The target was an S-layer homology domain-containing protein.

Target sequence: MASAAGFSDVAGNDHEVAINALADAGIINGYADGSFKPNQTINRGQVVKLLGRYLEAQGQEIPADWNSKQRFNDLPVTAEEELVKYAALAKDAGVFNGSNGNLNASQTMQRQQMAVVLVRAIKE

Starting minibinder: QPDDEGPGSGLSDEEIRRRVRRAKHDPAFKNIAKLLMDLSDKPGPNTTEKDLTEAWLEFKRAQ

Predicted complex (target, then binder):
């Protein structure tokens, strides 16, 4: 679907609708050269923590079992407290679901994937 | 639950557009979205814990 944002590098992207909807609404922006840069990266664990803090600030409840139920195969409940807590919230909220059972917190994620988790984070 | 790295968000196109129409009137959501996207504008090594802390403090100040 064509968008008023008109990014040079988003057509055919799997997440084109999310990217264009957010951009058309003025929620996210591209760059001066007309690109969105869907493959540009950021640390995934930091996105989980920041979005988790946001979800909590908006009234979503940290799961009571956040430090006793392991939700991702690669994230034991004894890992960094803030990450474990907010990964639990984000998973139970359906914002971060994992890939093959893993959170992959030390790996990168792409700007196109950030658009998806943002849309998931909007309350019904 | 849709895989985080797969092609599907788990939401229909219509549901995406509906959510975004509501969110464009939500300053808190717009603020966190901007801060998240701004973190990806730093193409150096990895975003640090300092960068995360600064982004969160900026979000709280904007509320």
């Amino acid at each position: 679907m064509a968008s008023a944002a008109g990014f040079s590098d988003v057509a055919g992207n799997d997440h084109e609708v999310a990217i264009n909807a957010l951009a058309d609404a003025g929620i996210i922006n591209g760059y001066a050269d007309g690109s969105f840069k869907p493959n540009q990266t950021i640390n995934r664990g930091q996105v989980v923590k920041l979005l988790g803090r946001y979800l909590e600030a908006q009234g979503q409840e940290i799961p009571a079992d956040w430090n006793s139920k392991q939700r991702f195969n690669d994230l034991p409940v004894t890992a960094e407290e803030e990450l474990v807590k907010y990964a639990a919230l984000a998973k139970d909220a359906g914002v971060f679901n994992g890939s093959n059972g893993n959170l992959n917190a030390s790996q990168t994620m792409q700007r196109q994937q950030m658009a998806v988790v943002l849309v998931r984070a909007i309350k019904e | 639950q849709p895989d985080d790295e797969g092609p599907g968000s788990g939401l229909s196109d219509e549901e995406i557009r509906r959510r975004v129409r509501r969110a464009k009137h939500d300053p808190a959501f717009k603020n966190i979205a901007k801060l998240l996207m701004d973190l990806s504008d730093k193409p150096g090594p990895n975003t640090t814990e300092k960068d995360l802390t600064e982004a969160w403090l900026e979000f709280k100040r904007a509320q």

All structures here were modelled, so every effect on binding is a prediction rather than a measurement.

## Mutant 1: S40F

The way I see it, S40F was a predicted gain for binding. In the binder's second helix, serine had hydrogen-bonded to target R111, and through its backbone to target Q40, while touching R111 and M114. Phenylalanine gave up the bonds, kept the packing and extended it to target Q40, T41, I42 and Q110. Filling this space probably outweighed the lost bonds and some lost packing nearby. This mutant became the current lead.

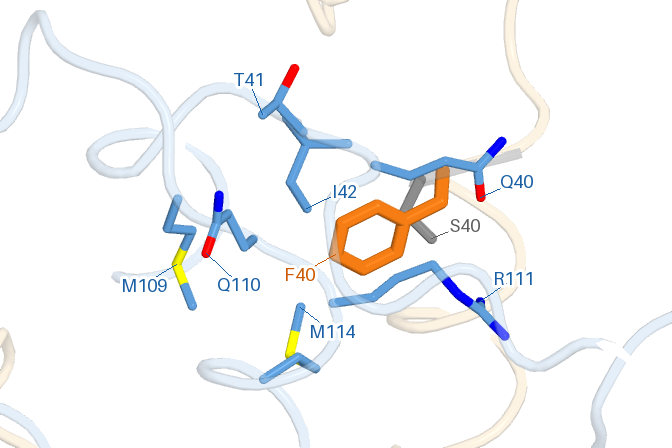
S40F, with the old side chain in gray, the new one in orange, and target residues including I42, R111 and M114 in blue. In every panel, a dashed line is a polar contact in that particular model; the text follows the consensus of the predictions, so the two can differ.

## Mutant 2: E49D

The E49D mutation spared predicted affinity for the target. In the binder's third helix, the shorter acid kept a hydrogen bond to target Q46. It lost the salt bridge to target K49 but also escaped the negative charges of target E80 and E82, so the effects may have cancelled. The lead stayed unchanged.

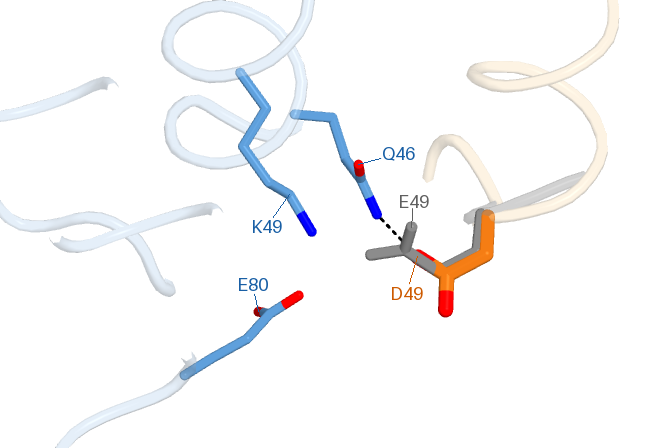
E49D beside target Q46, K49 and E80.

## Mutant 3: R22H+E49M

Let's talk about R22H+E49M. It hurt predicted binding and was dropped. Binder R22, in the first helix, had touched target E124 and bonded to the K123 backbone, while binder E49 had engaged target Q46 and K49. Neither replacement held a lasting contact, and binder E5 lost its salt bridge to target R44. Losing the Q46 bond, which aspartate had preserved, may have mattered, but neither substitution was tested alone.

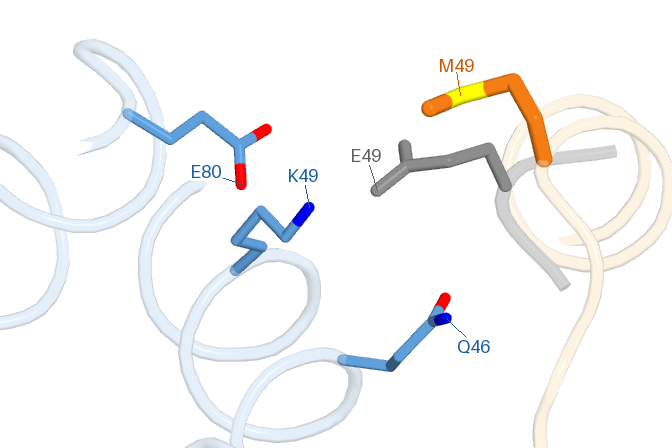
E49M beside target Q46, K49 and E80.

## Mutant 4: D3E+L36V

Versus the current lead, D3E+L36V was predicted to bind about equally well. In the binder's opening loop, E3 still reached target S99 and the N100 backbone, though without the hydrogen bond to S99. In the second helix, valine retained leucine's contacts with target L50 and M114 and added L51 and L118. This greasy patch apparently accepted a smaller hydrophobic residue. The pair was not kept.

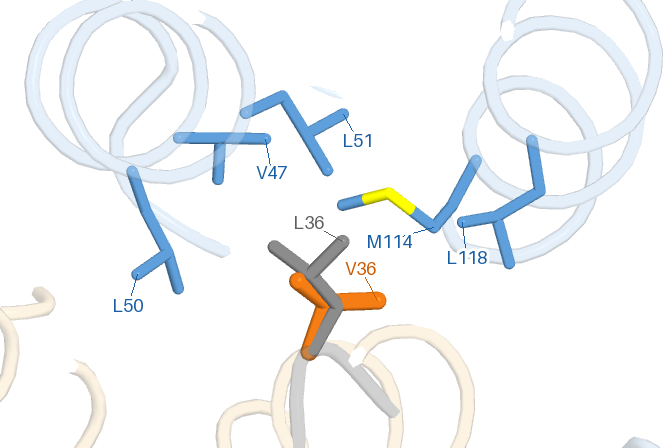
L36V among target V47, L50, L51, M114 and L118.

## Mutant 5: T47P+L52I

I read T47P+L52I as a gain for modelled binding. In the loop before the binder's third helix, threonine had rested on target Q46, whereas proline lay against I42. Within that helix, isoleucine kept leucine's contact with target L50 and exchanged K49 and R53 for Q46. Binder L39 also regained target I42. Better hydrophobic fit is a plausible explanation, though neither substitution can take sole credit. Both joined S40F in the current lead.

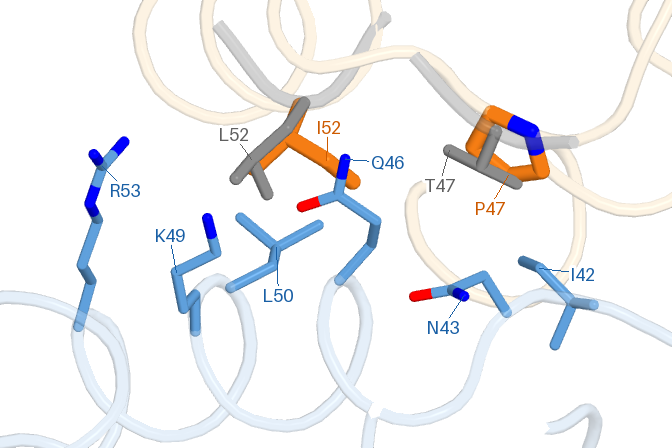
T47P+L52I with target I42, Q46, K49, L50 and R53.

## Mutant 6: T53D

The T53D mutation left predicted affinity about where it was. Threonine, in the binder's third helix, had no stable partner, while aspartate formed a salt bridge with target R53. Binder L39 lost target I42, which, along with the cost of stripping water from the charges, may have offset the bridge. The lead stood.

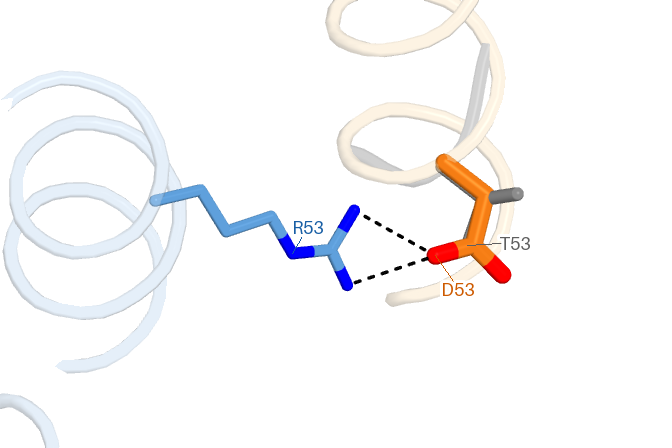
T53D beside target R53.

## Mutant 7: E5T

Consider E5T. It made little difference to computed binding and was not retained. In the binder's opening loop, glutamate had formed a salt bridge with target R44 and touched S99; threonine hydrogen-bonded to S99 instead. Binder D3 lost its bond to target N100, while binder R18 paired with target E124. The R44 bridge thus seemed replaceable.

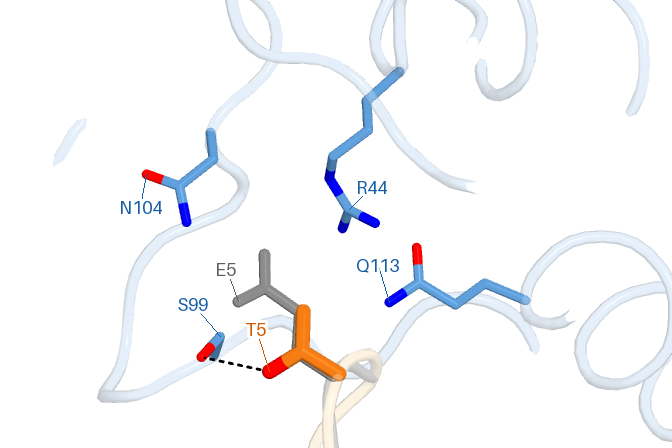
E5T with target R44, S99, N104 and Q113.

## Mutant 8: N46T

Against the current lead, N46T bound about equally well in the prediction. This binder loop position had only grazed target T41, N43 and T108. Threonine made a hydrogen bond to the N43 backbone, but binder L39 slipped off target I42, perhaps an even trade. The lead kept asparagine.

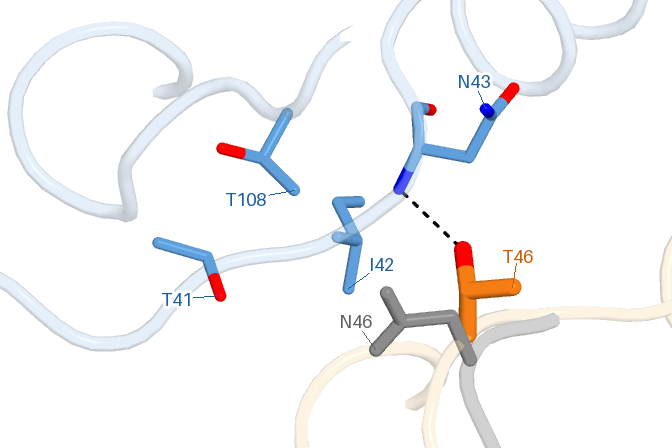
N46T near target T41, I42, N43 and T108.

## Mutant 9: P2A+M37F

To my eye, P2A+M37F was a non-event for predicted binding. Binder A2 kept proline's backbone bond to target N97 and added another to R120. In the second helix, phenylalanine covered target I28, F36, R111 and M114, as methionine had, and also reached A115 and L118. The site seemed to have room for a ring without rewarding it. Neither substitution was carried forward.

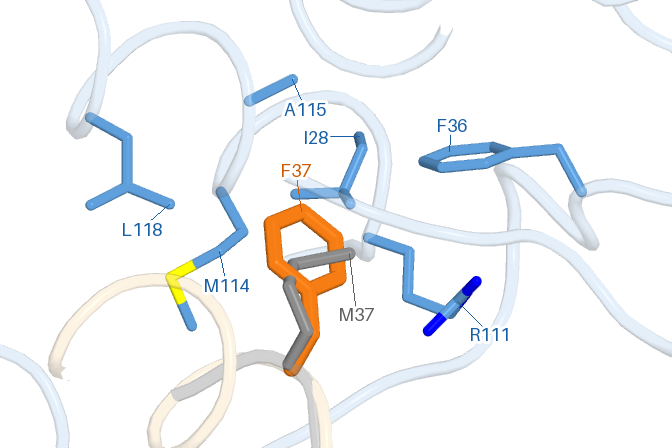
M37F among target I28, F36, R111, M114, A115 and L118.

## Mutant 10: K24V

The K24V mutation left expected affinity essentially intact. At the end of the binder's first helix, lysine had leaned on target A25, whereas valine merely brushed A25 and I27. Binder K30 picked up target I27, possibly compensating. The lead did not change.

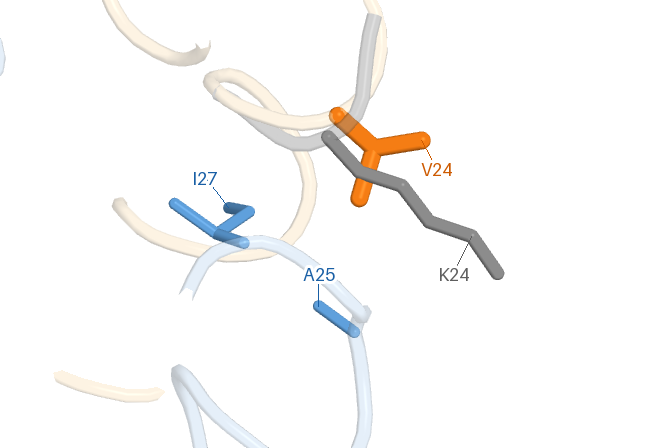
K24V near target A25 and I27.

## Mutant 11: K34I+L36R

Let's turn to K34I+L36R. It hurt predicted binding severely and was discarded. The binder could not be placed reliably, leaving no new contacts to interpret. In its second helix, K34 had scarcely reached target I27, but L36 had sat against target L50 and M114. Forcing a charge into that hydrophobic patch is the likelier cause, although the pair was never separated.

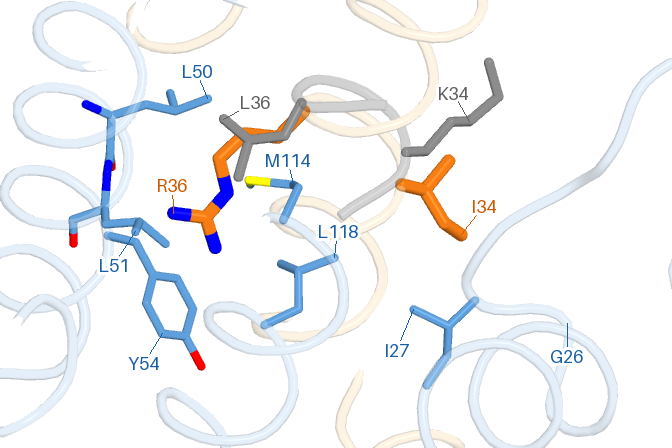
K34I+L36R with target I27, L50, L51, M114 and L118.

## Mutant 12: D26P

Versus the current lead, D26P was predicted to bind worse and was set aside. Between the binder's first and second helices, aspartate had only skimmed target Y54, and proline made no persistent contact, so the direct contacts explain little. The first helix gained some contacts, but binder L11 and A23 lost target V119 and I122, respectively. Proline's restricted backbone may have altered how that helix sat.

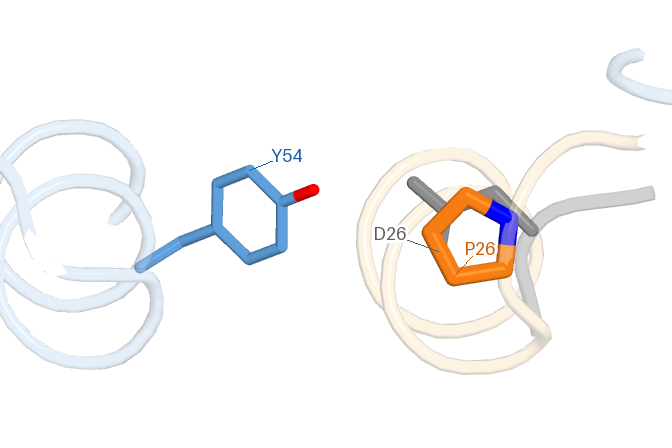
D26P near target Y54.

## Mutant 13: I32K

As I see it, I32K was a large loss for computed binding. In the binder's second helix, isoleucine had packed against target L50 and Y54; lysine kept only Y54. Neighbouring contacts rearranged, with binder F29 leaving target Y54 and reaching A121. Burying a charged group in place of a branched hydrocarbon probably cost far more than the new contacts returned. The lead kept isoleucine.

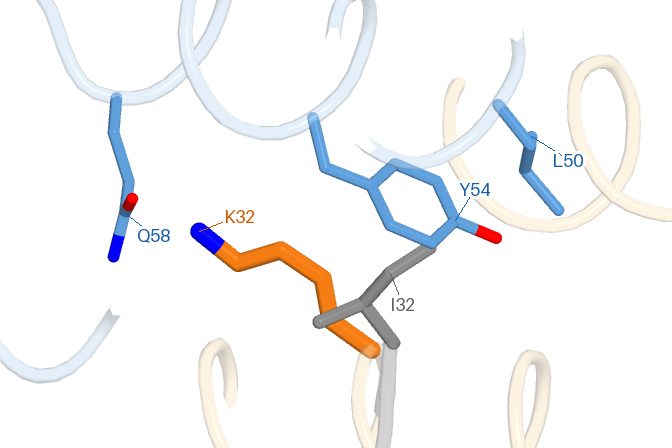
I32K with target L50, Y54 and Q58.

## Mutant 14: Q1E

The Q1E mutation had no clear effect on predicted affinity. At the binder's N-terminus, glutamate still touched target N97 but lost glutamine's hydrogen bond to it. Chain ends are often mobile and well hydrated, so that bond may have been worth little. The substitution was not adopted.

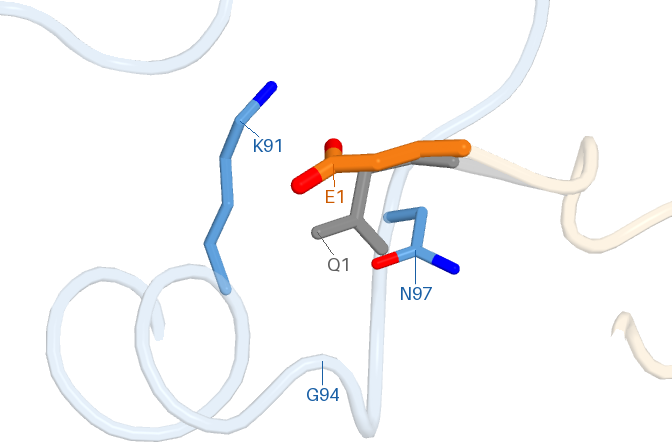
Q1E near target K91, G94 and N97.

## Mutant 15: R22E

Let's talk about R22E. It didn't appreciably change modelled binding, and the lead stood. Glutamate gave up arginine's contacts with target K123 and E124, and binder M37 lost target F36. Binder R22 therefore looked dispensable, which points toward E49M in mutant 3 without proving it responsible.

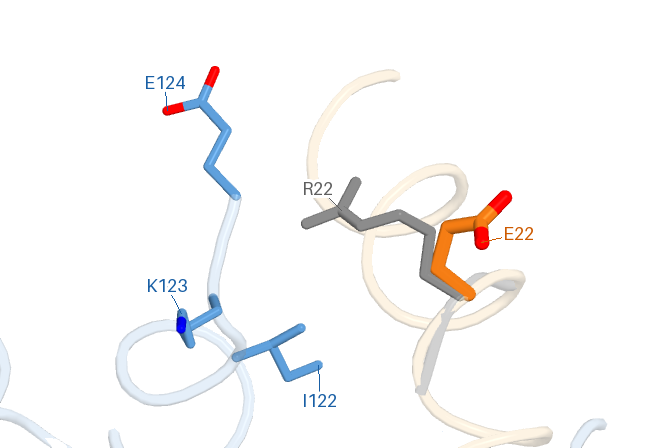
R22E beside target I122, K123 and E124.

## Mutant 16: Q1R+R19Y

Compared with the current lead, Q1R+R19Y was expected to bind about as well. Binder R1 stayed against target N97 but hydrogen-bonded to the K91 backbone instead. In the first helix, binder R19 had bonded to the backbones of target V119, R120 and I122 and formed a salt bridge with E124. Tyrosine lay against I122 and E124 and hydrogen-bonded to the latter, while binder R18 took over the bridge, perhaps balancing the exchange. The pair was not kept.

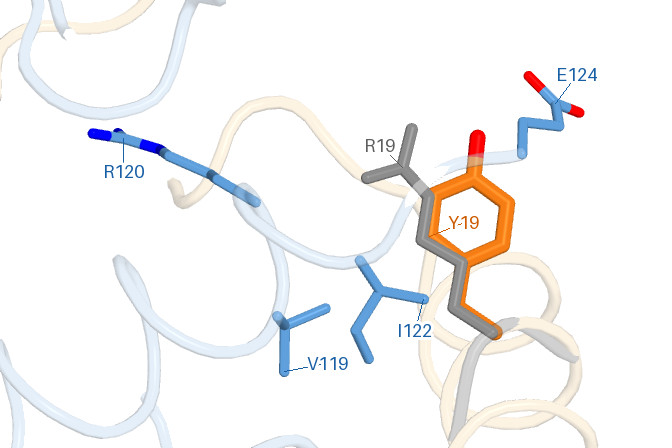
R19Y with target V119, R120, I122 and E124.

## Mutant 17: R22E+A33Y

In my view, R22E+A33Y was a large loss for predicted binding. Binder E22 now sat near the like charge of target E124. In the second helix, alanine had touched only target L118, while tyrosine also reached L22, I27 and I28. However, binder R19 lost its bridge to target E124, and binder F29 and M37 lost target Y54 and I28, respectively. Since R22E alone was neutral, the bulky ring probably did the damage by wedging its neighbours away. The mutant was dropped.

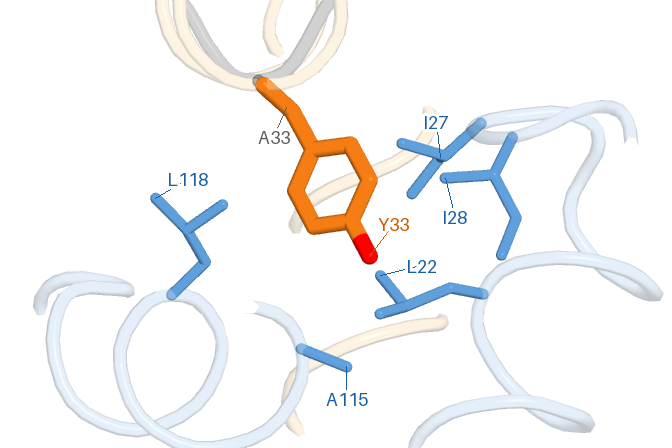
A33Y among target L22, I27, I28, A115 and L118.

## Mutant 18: F29V+L36E

The F29V+L36E mutation sharply compromised predicted affinity and was rejected. No trustworthy bound arrangement emerged, so only the old contacts offer clues. Binder F29 had nestled among target I27, Y54, L118 and I122, and binder L36 against target L50 and M114. Removing the ring, burying an acid, or both could have undone the second helix's hydrophobic face.

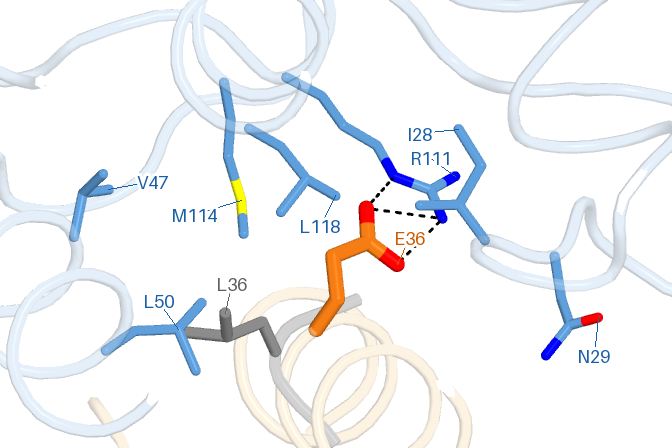
L36E with target V47, L50, R111, M114 and L118.

## What this target wants

The best design by prediction was mutant 5, carrying S40F+T47P+L52I, and its interface was modelled with confidence.

Final sequence: QPDDEGPGSGLSDEEIRRRVRRAKHDPAFKNIAKLLMDLFDKPGPNPTEKDITEAWLEFKRAQ

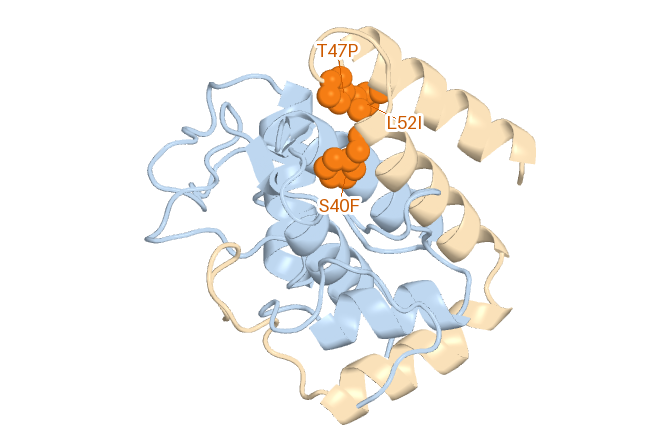
The final complex, with the target in pale blue, the binder in pale orange, and side chains that differ from the start as orange spheres.

The predictions favored a hydrophobic face on the binder's second helix, built from F29, I32, A33, L36, M37 and F40, against the target surface around I27, I28, L50, Y54, M114 and L118. Size had to suit each site. Binder position 40 preferred phenylalanine to serine, whereas position 33 appeared to need a small residue. Position 36 accepted leucine or valine, and position 37 methionine or phenylalanine. Beside this core, binder P47 and I52 were favored as a pair, against target I42, Q46 and L50.

The polar margins were more forgiving. Binder positions 1, 3, 5, 19, 22, 24, 46 and 53 tolerated substitution, but new hydrogen bonds or salt bridges there brought no clear predicted gain. At binder position 49, an acid able to bond with target Q46 seemed worth keeping.

The predictions argued against lysine at binder position 32 and proline at 26 and, on the evidence of paired substitutions, against either charge at 36 or a bulky ring at 33. Shrinking F29 remained suspect, though it was never tested alone.